# Editing a minibinder against a RapZ domain protein

The target is the RapZ C-terminal domain-containing protein from a Chloroflexota bacterium.

Target sequence: MLLVVADIDRTAPRCAVSSFGYKHGPNSDADWVVDVRFLDNPFWVPELRPLTGLEEPVREFVMRQAAAGDFIQRLASLLGWTLQRGRDRGHNGLRVAVGCTGGRHRSVVMAEALAQQLRQQGIEVDLRHRDVERPDPR

Starting binder: QSEYEFMKTKEAQEVQRAVEKFAGGRGFFNPGDAMKFLIDEIKDPEALKKFLKDNGMSDKTVERVLKIHAEVMAEQ

Predicted starting complex, target first:
Amino acid sequence: MLLVVADIDRTAPRCAVSSFGYKHGPNSDADWVVDVRFLDNPFWVPELRPLTGLEEPVREFVMRQAAAGDFIQRLASLLGWTLQRGRDRGHNGLRVAVGCTGGRHRSVVMAEALAQQLRQQGIEVDLRHRDVERPDPR
Amino acid sequence: QSEYEFMKTKEAQEVQRAVEKFAGGRGFFNPGDAMKFLIDEIKDPEALKKFLKDNGMSDKTVERVLKIHAEVMAEQ
Repeated sequence: MLLVVADIDRTAPRCAVSSFGYKHGPNSDADWVVDVRFLDNPFWVPELRPLTGLEEPVREFVMRQAAAGDFIQRLASLLGWTLQRGRDRGHNGLRVAVGCTGGRHRSVVMAEALAQQLRQQGIEVDLRHRDVERPDPR
Repeated sequence: QSEYEFMKTKEAQEVQRAVEKFAGGRGFFNPGDAMKFLIDEIKDPEALKKFLKDNGMSDKTVERVLKIHAEVMAEQ
């Protein structure tokens, strides 16, 4: 089996995608900050409240809302276009932060979905969930 | 009526309008986020009751919100 080492493309576009909670402070390192609080909040479904956006029931709740998929499709398209413009000028990366109130549910689901669509475009994505494990301060 | 269903009601929208004034004119996309903000900011149930009554909420709405507040606090 031949290893195709020469196909490693060090100039492939890159995107750092993060999720965060506005209540835990701003994301000052991002180039783009997008707010997904237009989505219904899983907090008000008691069985979802203790879960995170990494778990299937929360993902289903968020993604069943038509606006979620529509937003991700539009955002991924715009980011892909933007990254190509930067690549034309020798720039190869972008930092995008997705925010919701607590950073545990909506922003996590949406950041995961964004990362998946960007990867389908051939973009290298580093994905981080800043606040997903933070306790809800009562 | 579940908590989620309550957040879809016009009563919850009335609470949202009061919360927006309390939050310095900050807008919320939906009543659920406004309600979460409210219960996070006012932990004392007597202060919450006063807030709701001062802003013209009906006795029924006040009772519902106080019940929601108690249920959320009991989970902490």

Every structure and binding effect described here is computed, and none is measured.

## Around the target's Arg138 and Asp40

What happens on changing binder Lys43, which lies against target Arg138 and hydrogen-bonds to its backbone, to Phe? Predicted binding is far weaker, with no reliable bound arrangement. Phenylalanine's side chain cannot donate that hydrogen bond, which may explain the loss.

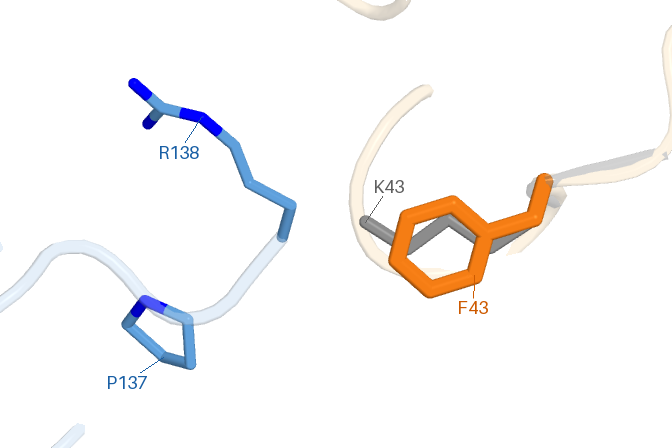
Lys43 to Phe, overlaid on the earlier pose, with the old side chain gray, the new one orange and target Pro137 and Arg138 blue. Here and below, any dashes link polar atoms that lie close in one sampled model; a bond that most other predictions lack is treated as absent in the text.

What about Lys8 to Glu with Gln76 to Tyr, where the lysine forms a salt bridge with target Asp40 and the glutamine touches target Arg138? The pair ranks far worse. Tyr76 keeps its neighbor, but Glu8 puts two negative charges together, making repulsion a likely contributor.

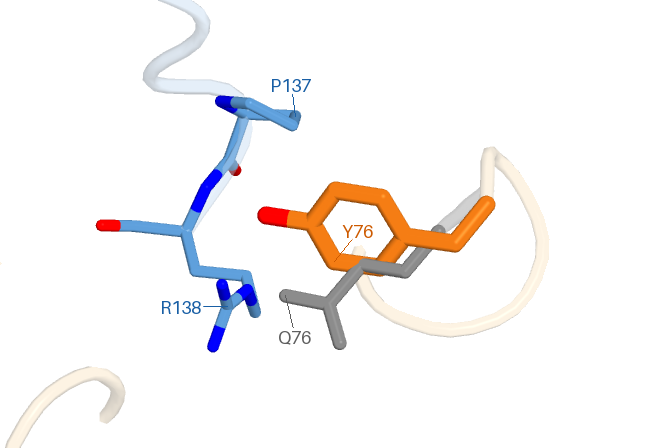
Gln76 to Tyr beside target Pro137 and Arg138.

## The target's Phe43, Trp44 and their surroundings

Binder Asp33 bonds with target Asn41 and Arg106, binder Asp40 pairs with target Lys23, and binder Val72 meets target Phe43. How do Asp33 to Trp, Asp40 to Arg and Val72 to Pro fare? The calculation strongly disfavors them and cannot place the binder confidently. Lost salt bridges and a proline within a helix could both contribute.

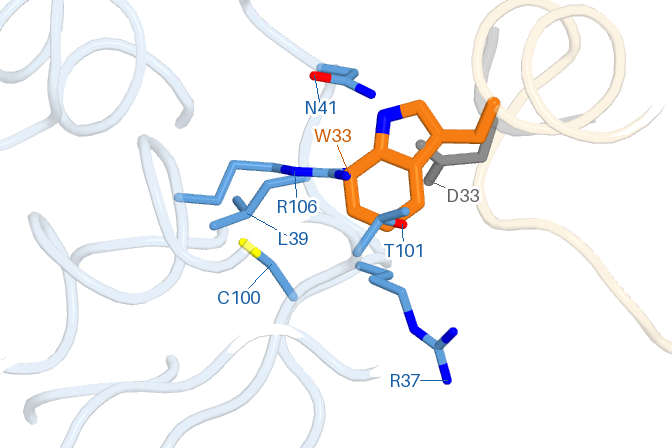
Asp33 to Trp, overlaid on the earlier pose near target Asn41, Thr101 and Arg106.

Binder Met7 rests on target Trp44, while binder Glu75 forms a salt bridge with target Arg49. What follows from Met7 to Trp and Glu75 to Asp? The variant scores far below the parent sequence, the best design so far. Its placement is uncertain; the larger ring may crowd Trp44, or the shorter acid may miss Arg49.

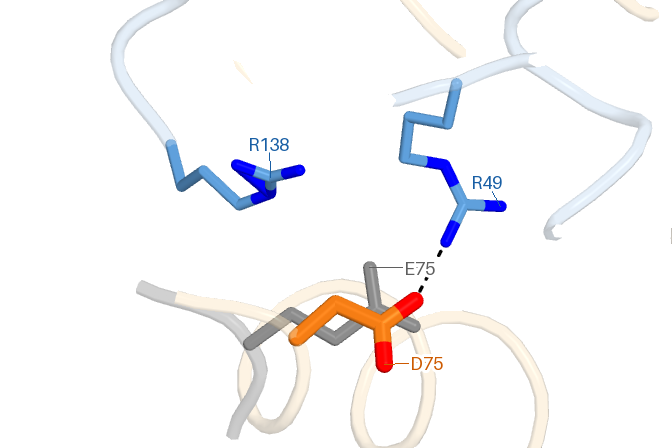
Glu75 to Asp with target Arg49 and Arg138.

Binder Tyr4 hydrogen-bonds to target Asp40, nestles against target Val45 and Phe61, and shares a backbone hydrogen bond with target Trp44. How does Tyr4 to Arg compare? It ranks far worse, and no dependable complex emerges. This largely nonpolar patch probably suits a ring better than a charge.

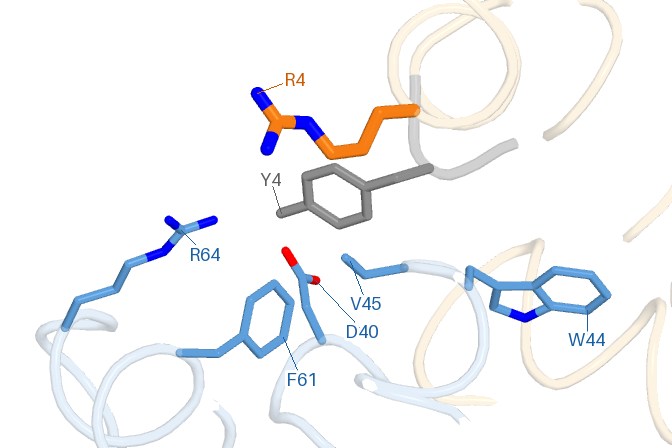
Tyr4 to Arg, overlaid on the earlier pose near target Asp40, Val45 and Phe61.

In a binder loop, Phe29 lies against target Arg37 and Phe38. What does Phe29 to Tyr do? It ranks better and enters the parent sequence. Tyrosine adds a hydroxyl but touches the same residues, so the contacts do not explain the gain.

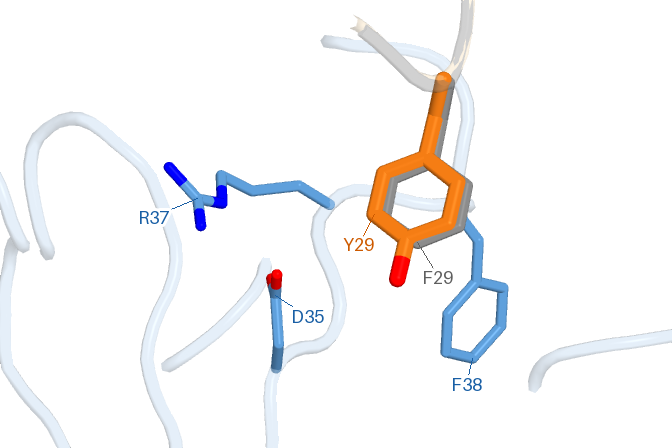
Phe29 to Tyr beside target Asp35, Arg37 and Phe38.

What if binder Asp33, with its hydrogen bond to target Asn41 and salt bridge to target Arg106, changes to Ser? Predicted binding is much weaker, and the binder's position becomes uncertain. This round isolates Asp33, suggesting that a short, neutral side chain cannot replace its carboxylate.

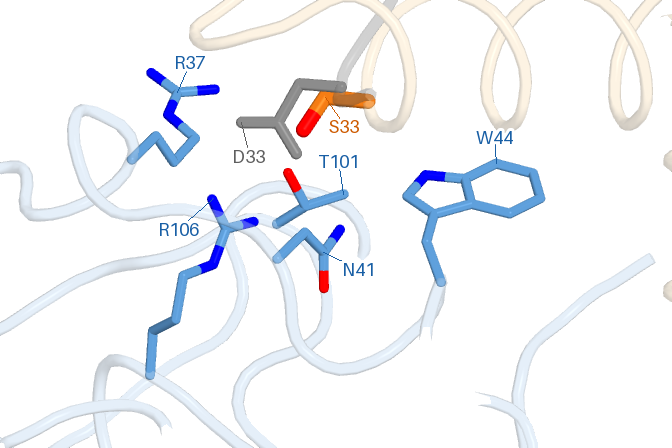
Asp33 to Ser, overlaid on the earlier pose near target Asn41 and Arg106.

Binder Glu3 touches target Trp44 and pairs with target Arg49. How does Glu3 to Trp fare? It is computed to be strongly unfavorable. The ring touches both residues but loses the salt bridge, suggesting that Arg49 prefers a polar partner.

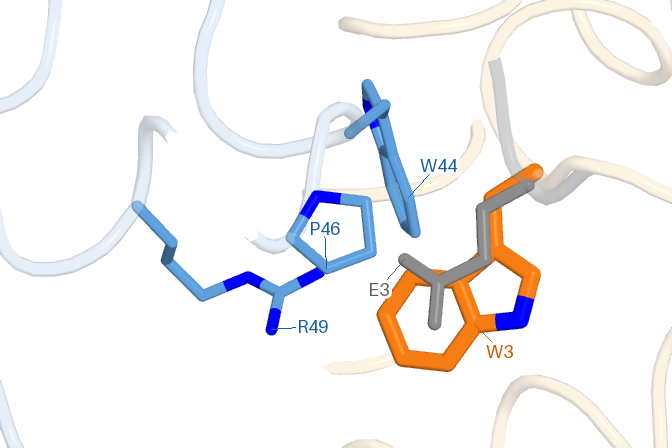
Glu3 to Trp with target Trp44, Pro46 and Arg49.

What about Glu3 to Gln at that site, with Met7 to Ala beside target Trp44 and Tyr29 to Phe beside target Arg37 and Phe38? The combination scores far below the parent sequence and has no convincing pose. It undoes the tyrosine gain, and alanine probably covers less of Trp44.

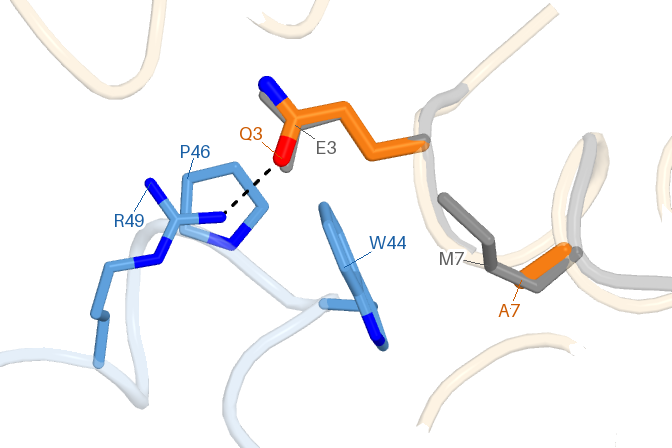
Glu3 to Gln and Met7 to Ala near target Trp44, Pro46 and Arg49.

Binder Asn30 grazes target Arg37 through Asp40, binder Asp33 holds target Asn41 and Arg106, and binder Val72 touches target Phe43. What comes of Asn30 to Asp, Asp33 to Trp and Val72 to Phe? They rank far worse, leaving the complex unresolved. Given the serine result, losing Asp33 may be enough.

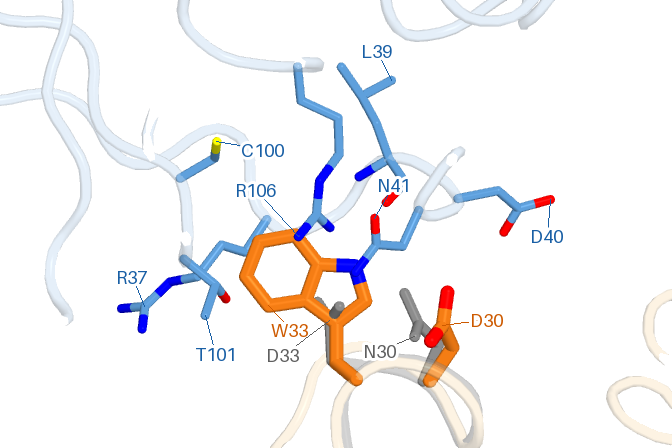
Asp33 to Trp and Asn30 to Asp, overlaid on the earlier pose near target Arg37, Asn41 and Arg106.

## The target's Asp40 and Lys23

Binder Lys8 forms a salt bridge with target Asp40, and the binder's own Asp40 forms one with target Lys23, close to the negative target Asp136. How do Lys8 to His and Asp40 to Met compare? Predicted binding is weaker. His8 hydrogen-bonds to target Asp40 and Met40 meets target Phe43 and Arg138, apparently too little to replace the charge pairs.

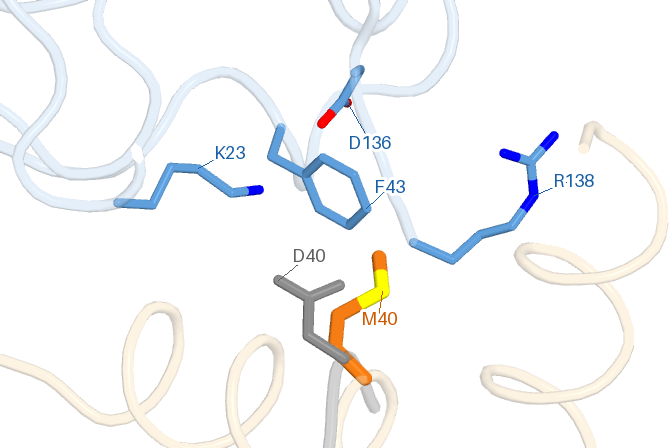
Binder Asp40 to Met among target Lys23, Phe43, Asp136 and Arg138.

Binder Ile68 leans on target Trp44. What if Ile68 to Asp joins Tyr4 to Arg, at target Asp40, Val45 and Phe61, and Asp33 to Glu, at target Asn41 and Arg106? The calculation strongly disfavors the set and finds no trustworthy arrangement. Arg4 is already costly alone, and a charge against Trp44 may add to that.

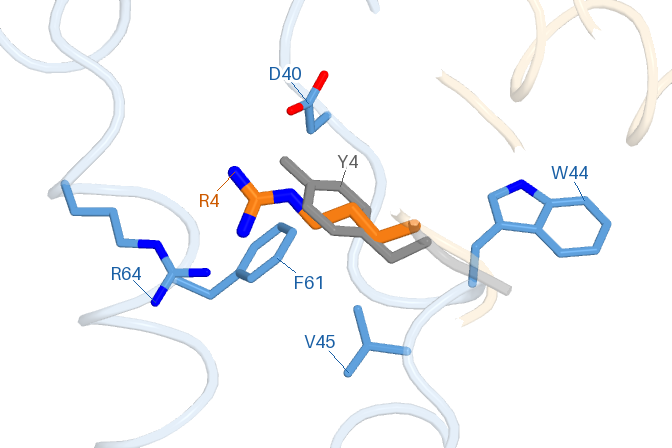
Tyr4 to Arg near target Asp40, Trp44, Val45 and Phe61.

Binder Lys36 touches target Phe43 and Trp44 and pairs with target Asp136, near the positive target Lys23. What results from Lys36 to Met, with Asp40 to Asn at Lys23's partner and Val72 to Tyr against Phe43? The variant ranks far worse. Met36 and Tyr72 keep the aromatic contacts, but Asn40 has no steady partner. Binder Asp33 also loses its bond to target Asn41, and binder Ile39 leaves Trp44, so the cost is probably shared.

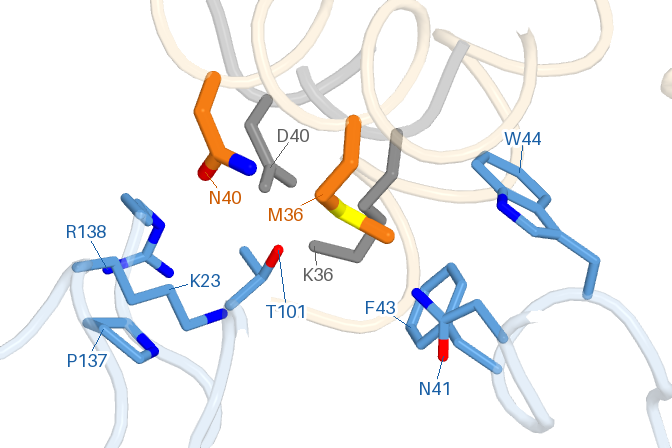
Lys36 to Met and binder Asp40 to Asn near target Lys23, Phe43 and Trp44.

How does Tyr4 to Lys fare where the ring meets target Asp40, Val45 and Phe61? It scores far below the parent sequence. Lysine retains the backbone bond to target Trp44 and touches Val45 and Phe61, but loses the Asp40 bond and approaches target Arg64. Repulsion there could count against both lysine and arginine.

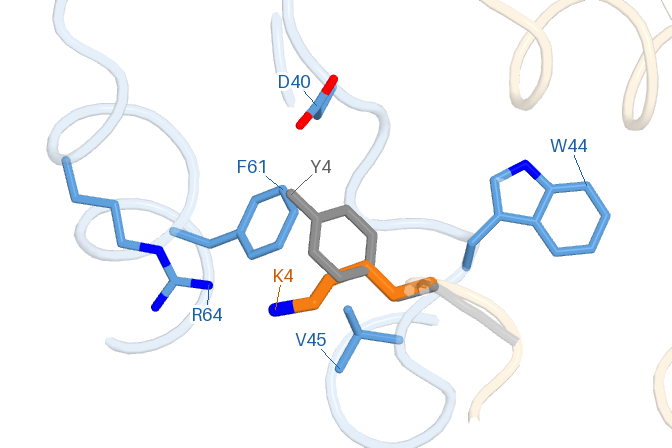
Tyr4 to Lys with target Asp40, Val45, Phe61 and Arg64.

Binder Glu3 and Lys36 form salt bridges with target Arg49 and Asp136, respectively. What do Glu3 to Gln and Lys36 to Gln do together? They are favored by the calculation, and both are kept. Gln3 still touches target Trp44 and hydrogen-bonds to Arg49, while Gln36 hydrogen-bonds to target Asn41 and contacts target Phe43 and Thr101. Removing a positive charge near target Lys23 may help, though neither edit is tested alone.

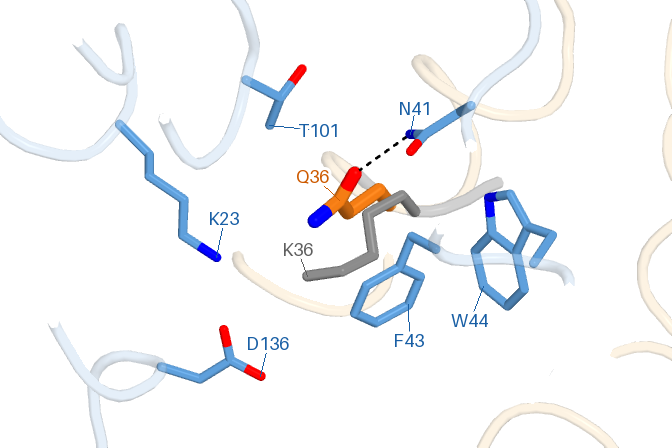
Lys36 to Gln among target Lys23, Asn41, Phe43 and Thr101.

## From the target's Phe38 to Arg49

Binder Met7 and Ile68 both touch target Trp44, and binder Tyr29 rests on target Arg37 and Phe38. What about Met7 to Phe, Tyr29 to Trp and Ile68 to Thr? Predicted binding is far weaker. All keep those neighbors, and Trp29 adds a hydrogen bond to target Asp35. However, binder Gln3 loses target Trp44 and Arg49, and binder Tyr4 loses its bond to target Asp40, suggesting that the first helix shifts.

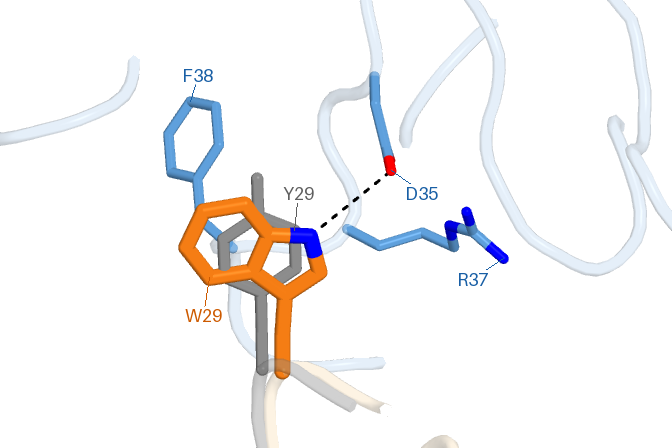
Tyr29 to Trp beside target Asp35, Arg37 and Phe38.

Binder Glu71 has no lasting target contact, whereas binder Glu75 pairs with target Arg49. How do Glu71 to Asp and Glu75 to Gln compare? They rank about level with the parent sequence and are not kept. Asp71 stays unengaged, while Gln75 hydrogen-bonds to Arg49 and the backbone of target Pro46, plausibly offsetting the lost salt bridge.

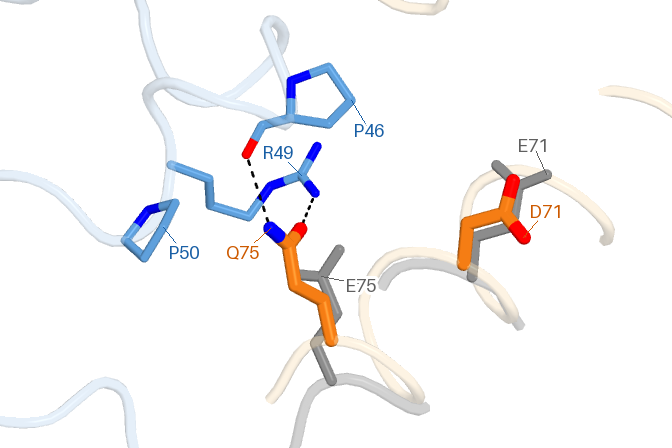
Glu75 to Gln and Glu71 to Asp with target Pro46, Arg49 and Pro50.

Binder Ser2 has no stable target partner, and binder Ile39 lies on target Trp44. What if Ser2 to Thr and Ile39 to Phe accompany Glu75 to Gln, beside target Arg49? The set scores above the parent sequence and is carried forward. Thr2 stays free, Phe39 meets Trp44, and Gln75 again bonds to target Pro46 and Arg49. Aromatic packing by Phe39 is a plausible cause, but no round isolates it.

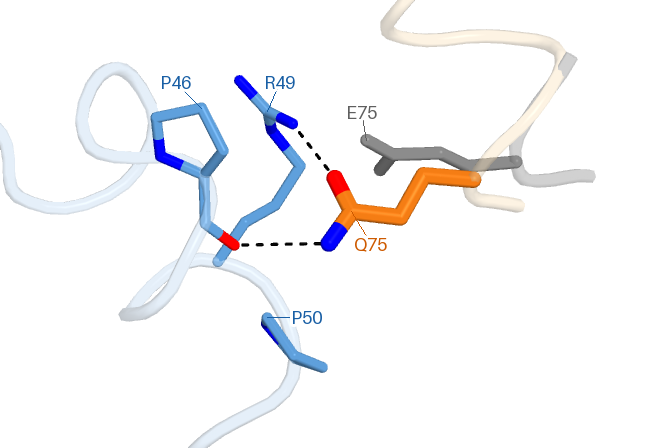
Glu75 to Gln beside target Pro46, Arg49 and Pro50.

## The whole interface

The best design carries Ser2 to Thr, Glu3 to Gln, Phe29 to Tyr, Lys36 to Gln, Ile39 to Phe and Glu75 to Gln. It ranks far better than the start, with a confidently predicted interface.

Final binder: QTQYEFMKTKEAQEVQRAVEKFAGGRGFYNPGDAMQFLFDEIKDPEALKKFLKDNGMSDKTVERVLKIHAEVMAQQ

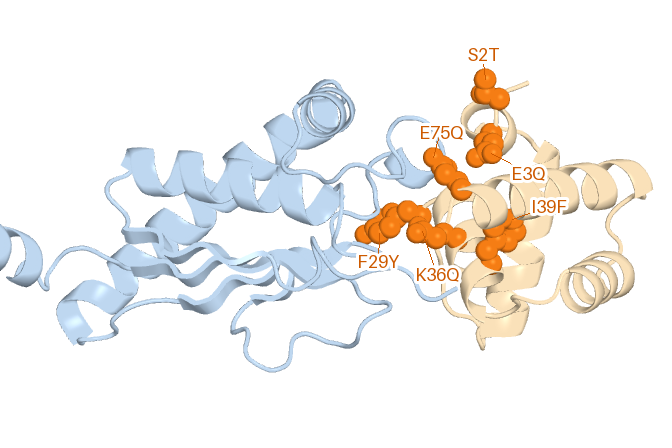
The final complex, with the target pale blue, the binder pale orange and side chains that differ from the start as orange spheres.

The predictions favor a nonpolar surround for target Trp44 and Phe43, supplied by binder Met7, Met35, Phe39, Ile68 and Val72. They also favor tyrosine at binder position 4, against target Val45 and Phe61, and at position 29, against target Arg37 and Phe38. Around this core, the preferred design keeps binder Asp33 and Asp40 facing target Arg106 and Lys23, and binder Lys8 facing target Asp40. Neutral hydrogen-bonding glutamines suit binder positions 3, 36 and 75.

The clearest things to avoid in the binder, each computed to be unfavorable alone, are a positive charge at position 4, serine at 33, tryptophan at 3 and phenylalanine at 43. Replacing Met7, Lys8, Asp40, Ile68 or Val72 also looks risky, although that evidence comes only from combined edits.